The target is a DUF4258 domain-containing protein from Ignavibacteria.

Target sequence: MSNFILSEHAKKVITERKIDVKWIDQACRKPDHVDNDKKSINLEHRLKIITDYDNRVLRVVCNVESDPITIVTAFFDRRMKGELK

Starting nanobody, numbered sequentially along the chain: QVQLVESGGGLVQAGDSLTLSCAASGRNIRRYAMGWFRQHPGKEREFVASIYRNIEEAYYADSVKGRFTISRDDVKNMVYLQMNSLKPEDTAVYYCAAAQRWRRYNSPENYDYWGQGTQVTVSS

Predicted structure:
Amino acid sequence: MSNFILSEHAKKVITERKIDVKWIDQACRKPDHVDNDKKSINLEHRLKIITDYDNRVLRVVCNVESDPITIVTAFFDRRMKGELK
Amino acid sequence: QVQLVESGGGLVQAGDSLTLSCAASGRNIRRYAMGWFRQHPGKEREFVASIYRNIEEAYYADSVKGRFTISRDDVKNMVYLQMNSLKPEDTAVYYCAAAQRWRRYNSPENYDYWGQGTQVTVSS
């Protein structure tokens, strides 16, 4: 399994949204759910319950056609809290 | 639409090994979560193993962990289930399945495409 690369946009939003890179690593390596992106066949969404942060759901959008995979953006998805099984 | 065909089932003795194969056609399996399920006589299908690209580990039912190994070959469009140390309790029809979405909890409802199944019978 390869490491991941943060895009320039991802670096910015991670800082602004105060997302710990360890959480992005968890979502990439051991996701709870993976969904395809609705618009781009090269993108997928990896969702992870972050137990260290009130069980909030981190959504990581990544390009899986590159090796290593590239993180496009990430955010806590309030709609998904309590929805992953 | 992807079509799945299992093969490699048969009658074996307890303690034997067996490899199941799942040939996919129509679409490449790279974008799918791939899984193996089995159905014991008179019971519902149960999860055996699943695998998805670029995640750290394949997932296994507790009853097969350490004995079974799932693998995939995206170039050949094949999924495999290596079954070691087989027990009579492993007797079942084994199904290959594919899902467009991957879920950590692996239930039949999560899988969109199914093969016809291959019978594995383990005698004592």

Every structure and binding effect here was computed rather than measured.

R101K, placed in the starting design, seemed unfavorable to predicted binding. At this CDR3 position, arginine and lysine both only grazed the target's Val34 and Asp35, so the contacts did not explain the loss. The starting design remained the baseline.

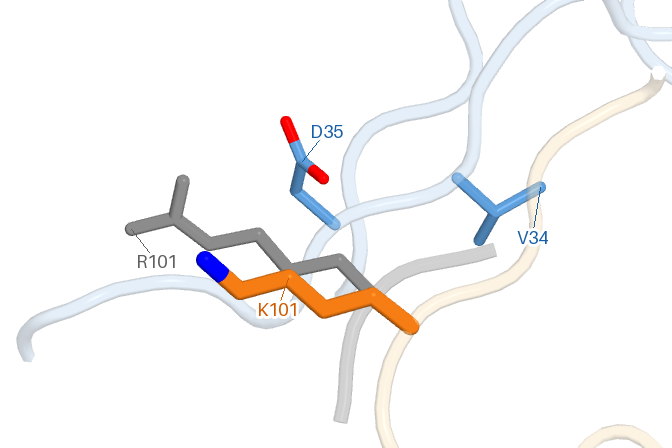
R101K beside target Val34 and Asp35, with the old side chain gray, the new one orange and target residues blue. Throughout, dashed lines are the polar contacts of just the one model drawn; the text follows the consensus of the predictions, so the two can differ.

In the Y59L mutant, predicted recognition of the target was essentially intact. Tyr59 in CDR2 had only brushed target Pro31, and leucine made no lasting contact, so there was apparently little to lose. The baseline kept its tyrosine.

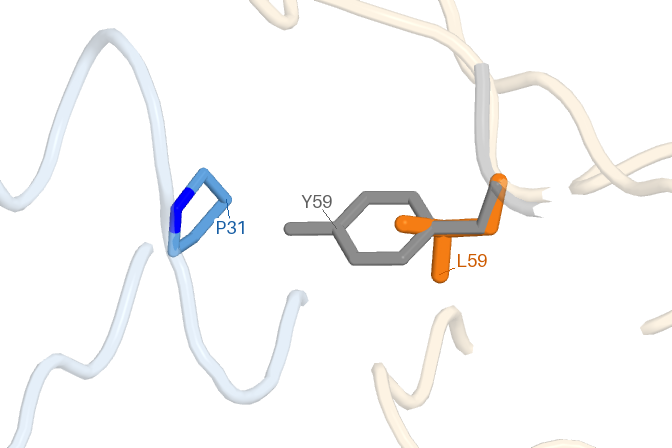
Y59L near target Pro31.

Engineered into the baseline, R103L greatly loosened predicted binding. Arg103 in CDR3 had lain against the target's His33, hydrogen-bonded to that residue and the Val34 backbone, and formed a salt bridge with Asp35. A leucine side chain can supply none of those polar links, which may be why the mutant had no reliable binding pose.

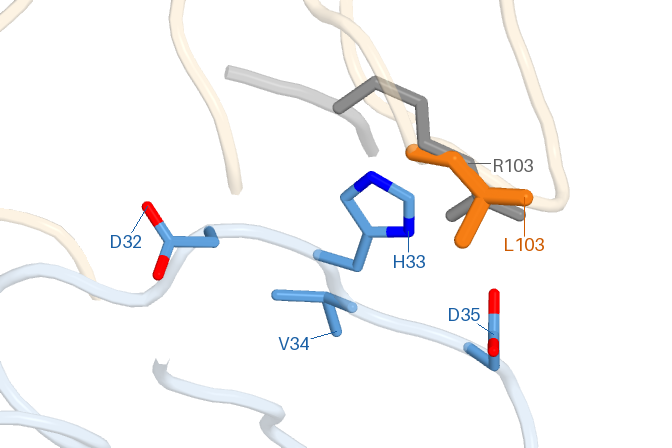
R103L overlaid on the baseline pose, with target His33, Val34 and Asp35.

What R104K did to predicted binding was weaken it. Arg104 in CDR3 had held target Asp32 through packing, a salt bridge and a hydrogen bond between backbones. Lysine kept the charge but made no persistent contact, suggesting that charge alone was not enough here.

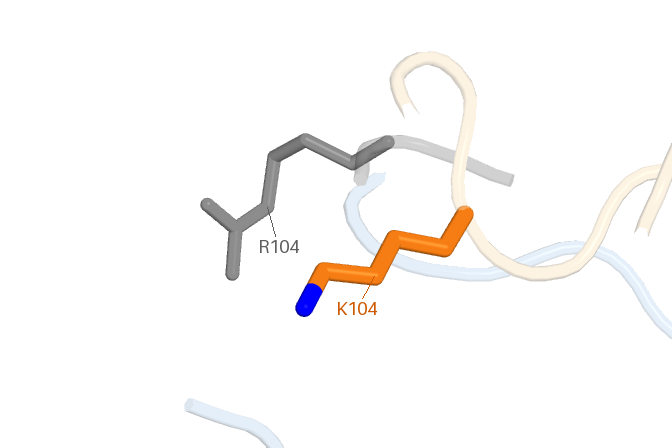
R104K, with the previous binder overlaid on the mutant's pose.

Following R31I+Q100D+R103M, predicted binding was sharply reduced, and no convincing complex emerged. The binder's Arg31, in CDR1, had hydrogen-bonded to the backbone of target Ile41, and the backbone of its Gln100 to target Asn36. Losing Arg103's polar links again could account for the drop, though the three edits cannot be separated.

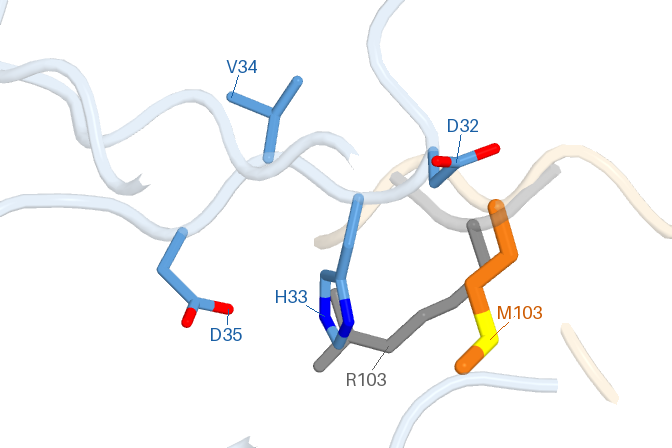
The R103M edit beside target Asp32 through Asp35.

R53E+E56Y+R104N appeared highly unfavorable to predicted binding, leaving the pose uncertain. All three binder residues had formed salt bridges: Arg53 with target Glu44, Glu56 with target Arg29 and Lys30, and Arg104 with target Asp32. The combination probably spoiled this charge matching, and a glutamate facing Glu44 could have added repulsion.

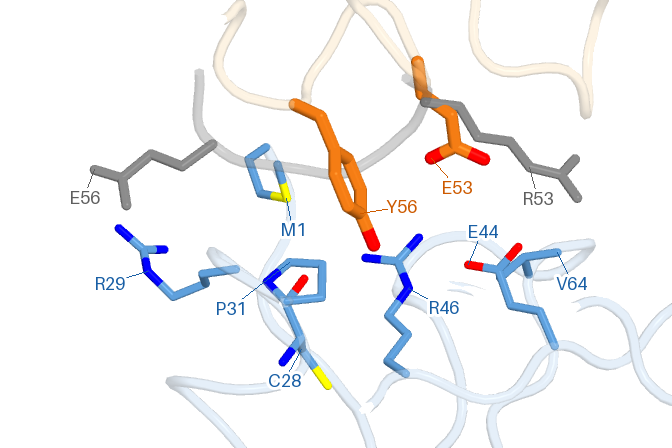
R53E and E56Y overlaid on the baseline pose, with target Arg29, Glu44, Arg46 and Val64.

In the I55T mutant, predicted recognition was far poorer, with no dependable pose. Ile55 in CDR2 had rested against target Pro31. Threonine is also branched at its beta carbon, but it is smaller and more polar, and so presumably a poorer partner for the nonpolar proline ring.

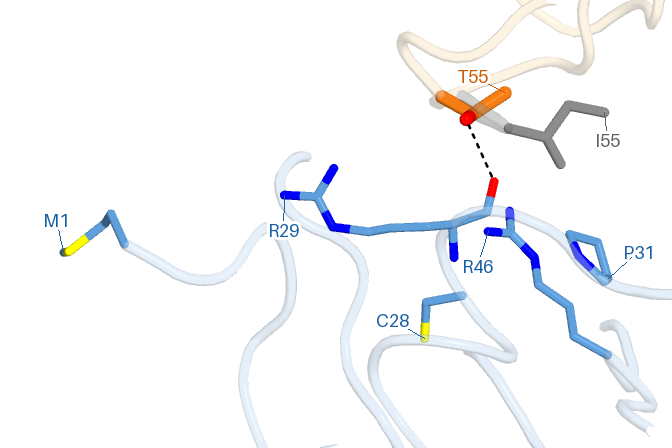
I55T with target Cys28, Arg29, Pro31 and Arg46.

Introducing R104W loosened modelled binding severely, and the nanobody could not be placed with confidence. The bulky, neutral indole cannot reproduce arginine's salt bridge with target Asp32. Together with the lysine result, this suggests that both the shape and the charge of arginine mattered.

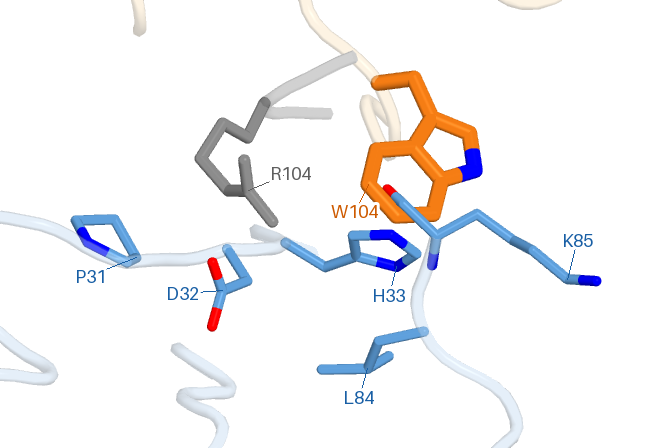
R104W overlaid on the baseline pose, near target Pro31, Asp32, His33 and Lys85.

The predicted effect of Y59H was to weaken binding greatly, leaving no well-defined pose. The binder's tyrosine had only a glancing contact with target Pro31, and leucine had been tolerated, so the contacts offer no explanation.

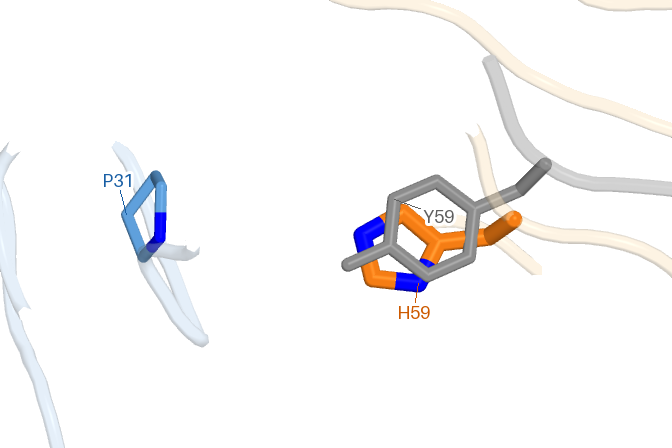
Y59H near target Pro31.

Following Y59L+R101N+W102F, predicted binding was enhanced, and this mutant became the baseline. Where Arg101 had hardly reached the target, the shorter Asn101 nestled against target Asp35 and hydrogen-bonded to the Asn36 backbone. Next to it in CDR3, Phe102 gave up tryptophan's contact with target Asp32 but kept the packing against Pro31, His33 and Val34, along with the backbone bond to Val34. The binder's Leu59 again made no stable contact.

Elsewhere, binder Arg104 gained contacts with target Lys30 and the Pro31 backbone while approaching the like-charged Lys48, and binder Arg53 and Asn54 lost their backbone bonds to target Arg46. Since Y59L alone had been neutral, the CDR3 edits are the likelier source of the gain, but neither was tested alone.

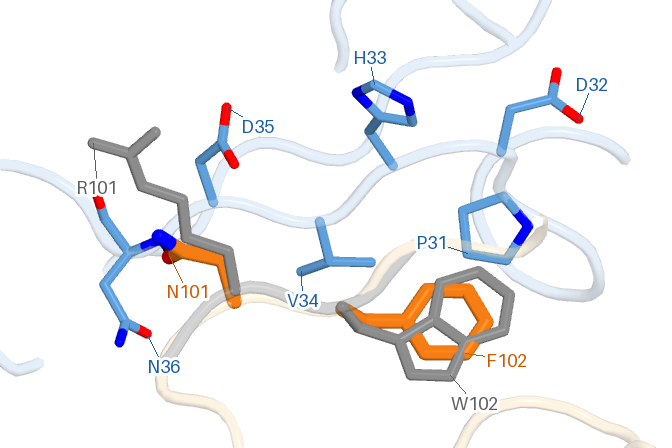
R101N and W102F along target Pro31 through Asn36.

Placed in this baseline, E56D seemed highly favorable to predicted binding and was carried forward. Aspartate kept the packing, salt bridge and backbone bond with target Arg29 and added packing against Lys30. The binder's Arg53 and Asn54 regained their backbone bonds to target Arg46, and Arg53 picked up a salt bridge with target Glu65. Keeping the charge on a side chain one methylene shorter may have let CDR2 seat more closely.

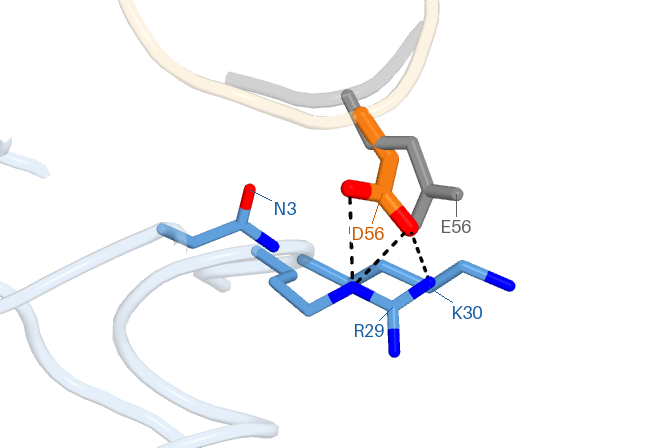
E56D with target Asn3, Arg29 and Lys30.

In the F102N mutant, computed recognition was much poorer, and no trustworthy pose was found. The binder's phenylalanine had covered target Pro31 and Val34, a nonpolar patch that a small, polar amide would probably leave exposed.

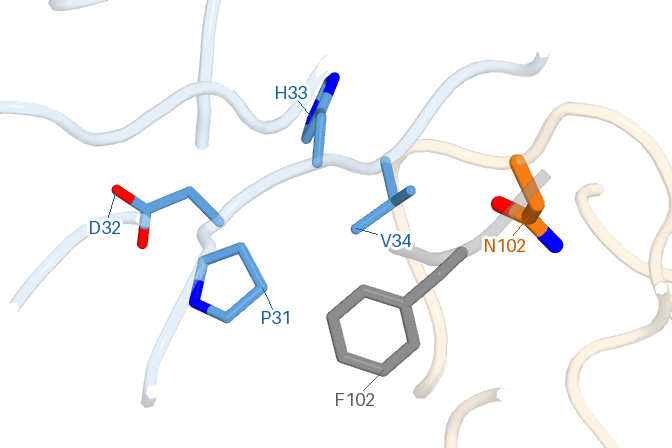
F102N overlaid on the baseline pose, with target Pro31 through Val34.

Built into the baseline, F102K loosened predicted binding drastically, again without a settled pose. Lysine offers a hydrocarbon stem, but it is flexible and ends in a charge. Target Pro31 and Val34 seemed to prefer the broad face of an aromatic ring.

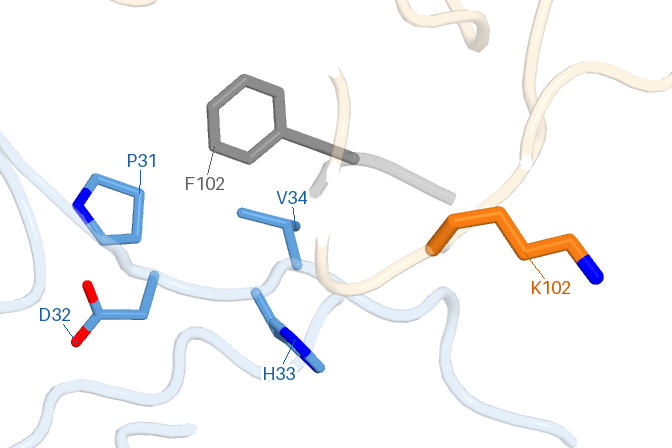
F102K overlaid on the baseline pose, with target Pro31 through Val34.

What N54M did to predicted binding was strengthen it, so the edit joined the baseline. Asn54 in CDR2 had engaged target Arg46 through its backbone. Methionine preserved that hydrogen bond and also reached target Ile69, a new hydrophobic contact that plausibly explains the gain.

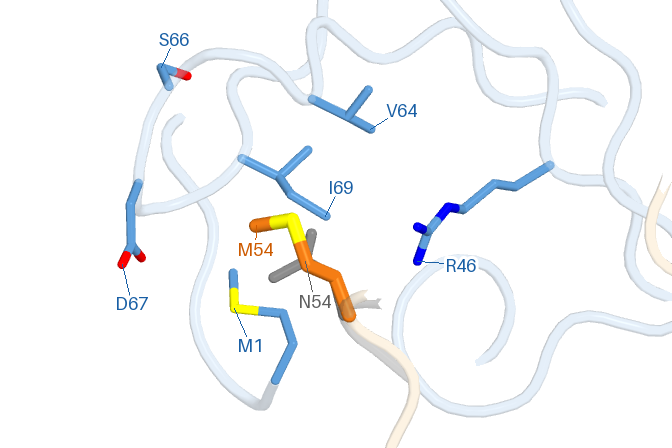
N54M with target Arg46, Val64 and Ile69.

Following Y52R+M54S+F102W, predicted binding was much reduced. Tyr52 in CDR2 had packed against target Val34 and Glu44 and hydrogen-bonded to the latter. Arginine formed a salt bridge with Glu44, but also brought positive charge near target Arg46. The binder's Ser54 lost both of methionine's contacts, while Trp102 regained its original ones.

Binder Arg30 and Arg31 also lost salt bridges with target Glu65, and binder Arg53 its backbone bond to Arg46. Repulsion and lost packing in CDR2 are reasonable suspects, though no edit was isolated.

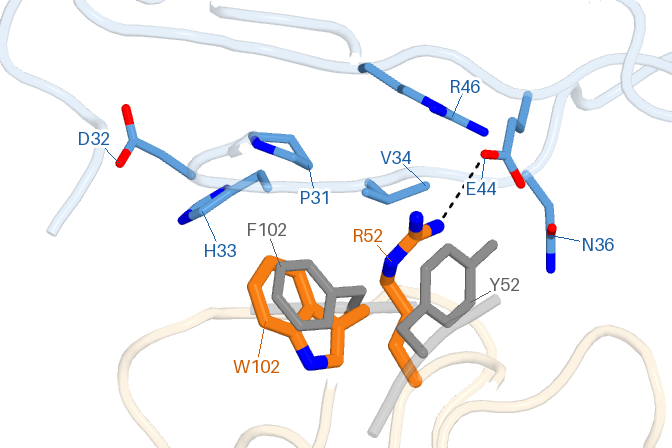
Y52R and F102W with target Pro31, Val34, Glu44 and Arg46.

N101F appeared unfavorable to modelled binding. The binder's asparagine had fitted against target Asp35 and hydrogen-bonded to the Asn36 backbone, whereas phenylalanine only skimmed that stretch. A compact polar group apparently suited this spot better than a large ring.

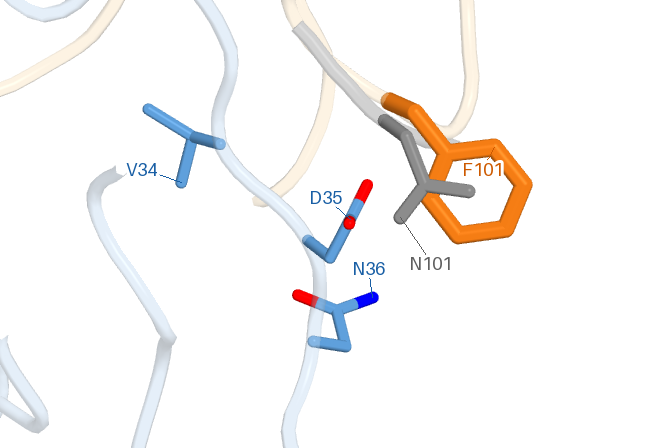
N101F beside target Val34, Asp35 and Asn36.

In the I55L+E57K+R104K mutant, predicted recognition was far poorer, and the pose was unresolved. I55L reshaped the side chain facing target Pro31, and E57K put a positive charge at a CDR2 position that had lightly touched target Lys30. R104K removed the arginine that had engaged target Lys30, Pro31 and Asp32. That edit had already hurt in the starting design, but its share here is unknown.

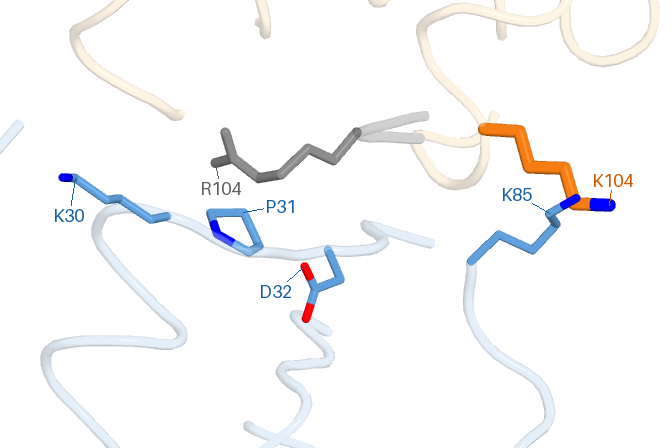
The R104K edit overlaid on the baseline pose, with target Lys30, Pro31, Asp32 and Lys85.

Engineered into the baseline, M54D+N101T+Y105Q greatly loosened predicted binding. The binder's Asp54 scarcely reached target Arg46 and Ile69, and its Thr101 still touched target Asp35 but lacked the bond to Asn36. Gln105 in CDR3 lay against target Lys85, as tyrosine had. Binder Arg31 also lost its packing with target Ile41, and binder Arg53 its bond to Arg46, so several losses probably added up.

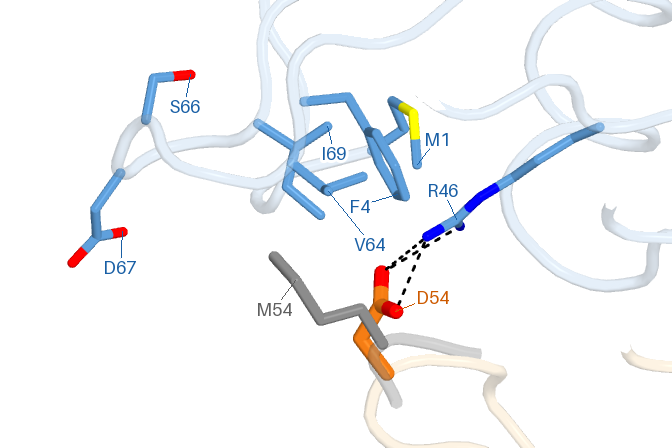
The M54D edit with target Phe4, Arg46 and Ile69.

The best design overall was N54M+E56D+Y59L+R101N+W102F, predicted to bind far better than the starting nanobody, with a confidently modelled interface.

Final sequence: QVQLVESGGGLVQAGDSLTLSCAASGRNIRRYAMGWFRQHPGKEREFVASIYRMIDEALYADSVKGRFTISRDDVKNMVYLQMNSLKPEDTAVYYCAAAQNFRRYNSPENYDYWGQGTQVTVSS

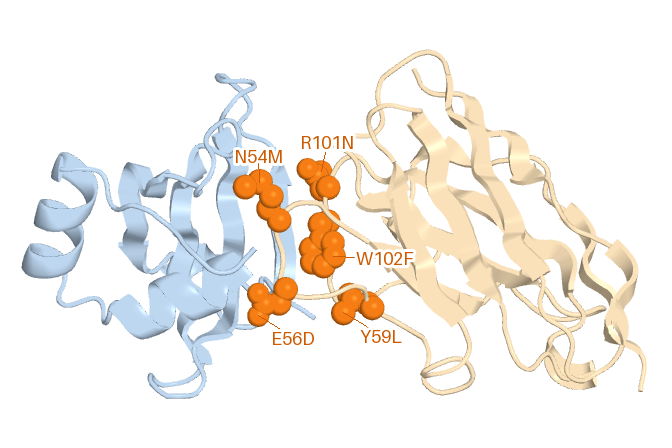
The final complex, with the target pale blue, the binder pale orange and the changed side chains as orange spheres.

Against this target, the predictions favor a CDR3 that follows the target from Pro31 to Asn36, with asparagine at binder position 101, an aromatic ring at 102, and arginines at 103 and 104 facing target Asp35 and Asp32. In CDR2, they favor Met54 and Ile55 for hydrophobic contact with target Ile69 and Pro31, and the short, acidic Asp56 against target Arg29. The best design also kept binder Tyr52 and Arg53 against target Glu44, and its CDR1 Arg30 and Arg31 against target Glu65.

The predictions argue against replacing binder Arg103 or Arg104, even with lysine at 104, and against small polar residues at 55, polar or charged ones at 102, phenylalanine at 101 and histidine at 59. Short polar residues at 54 and extra positive charge beside target Arg46 also look risky, though that evidence comes largely from combined edits.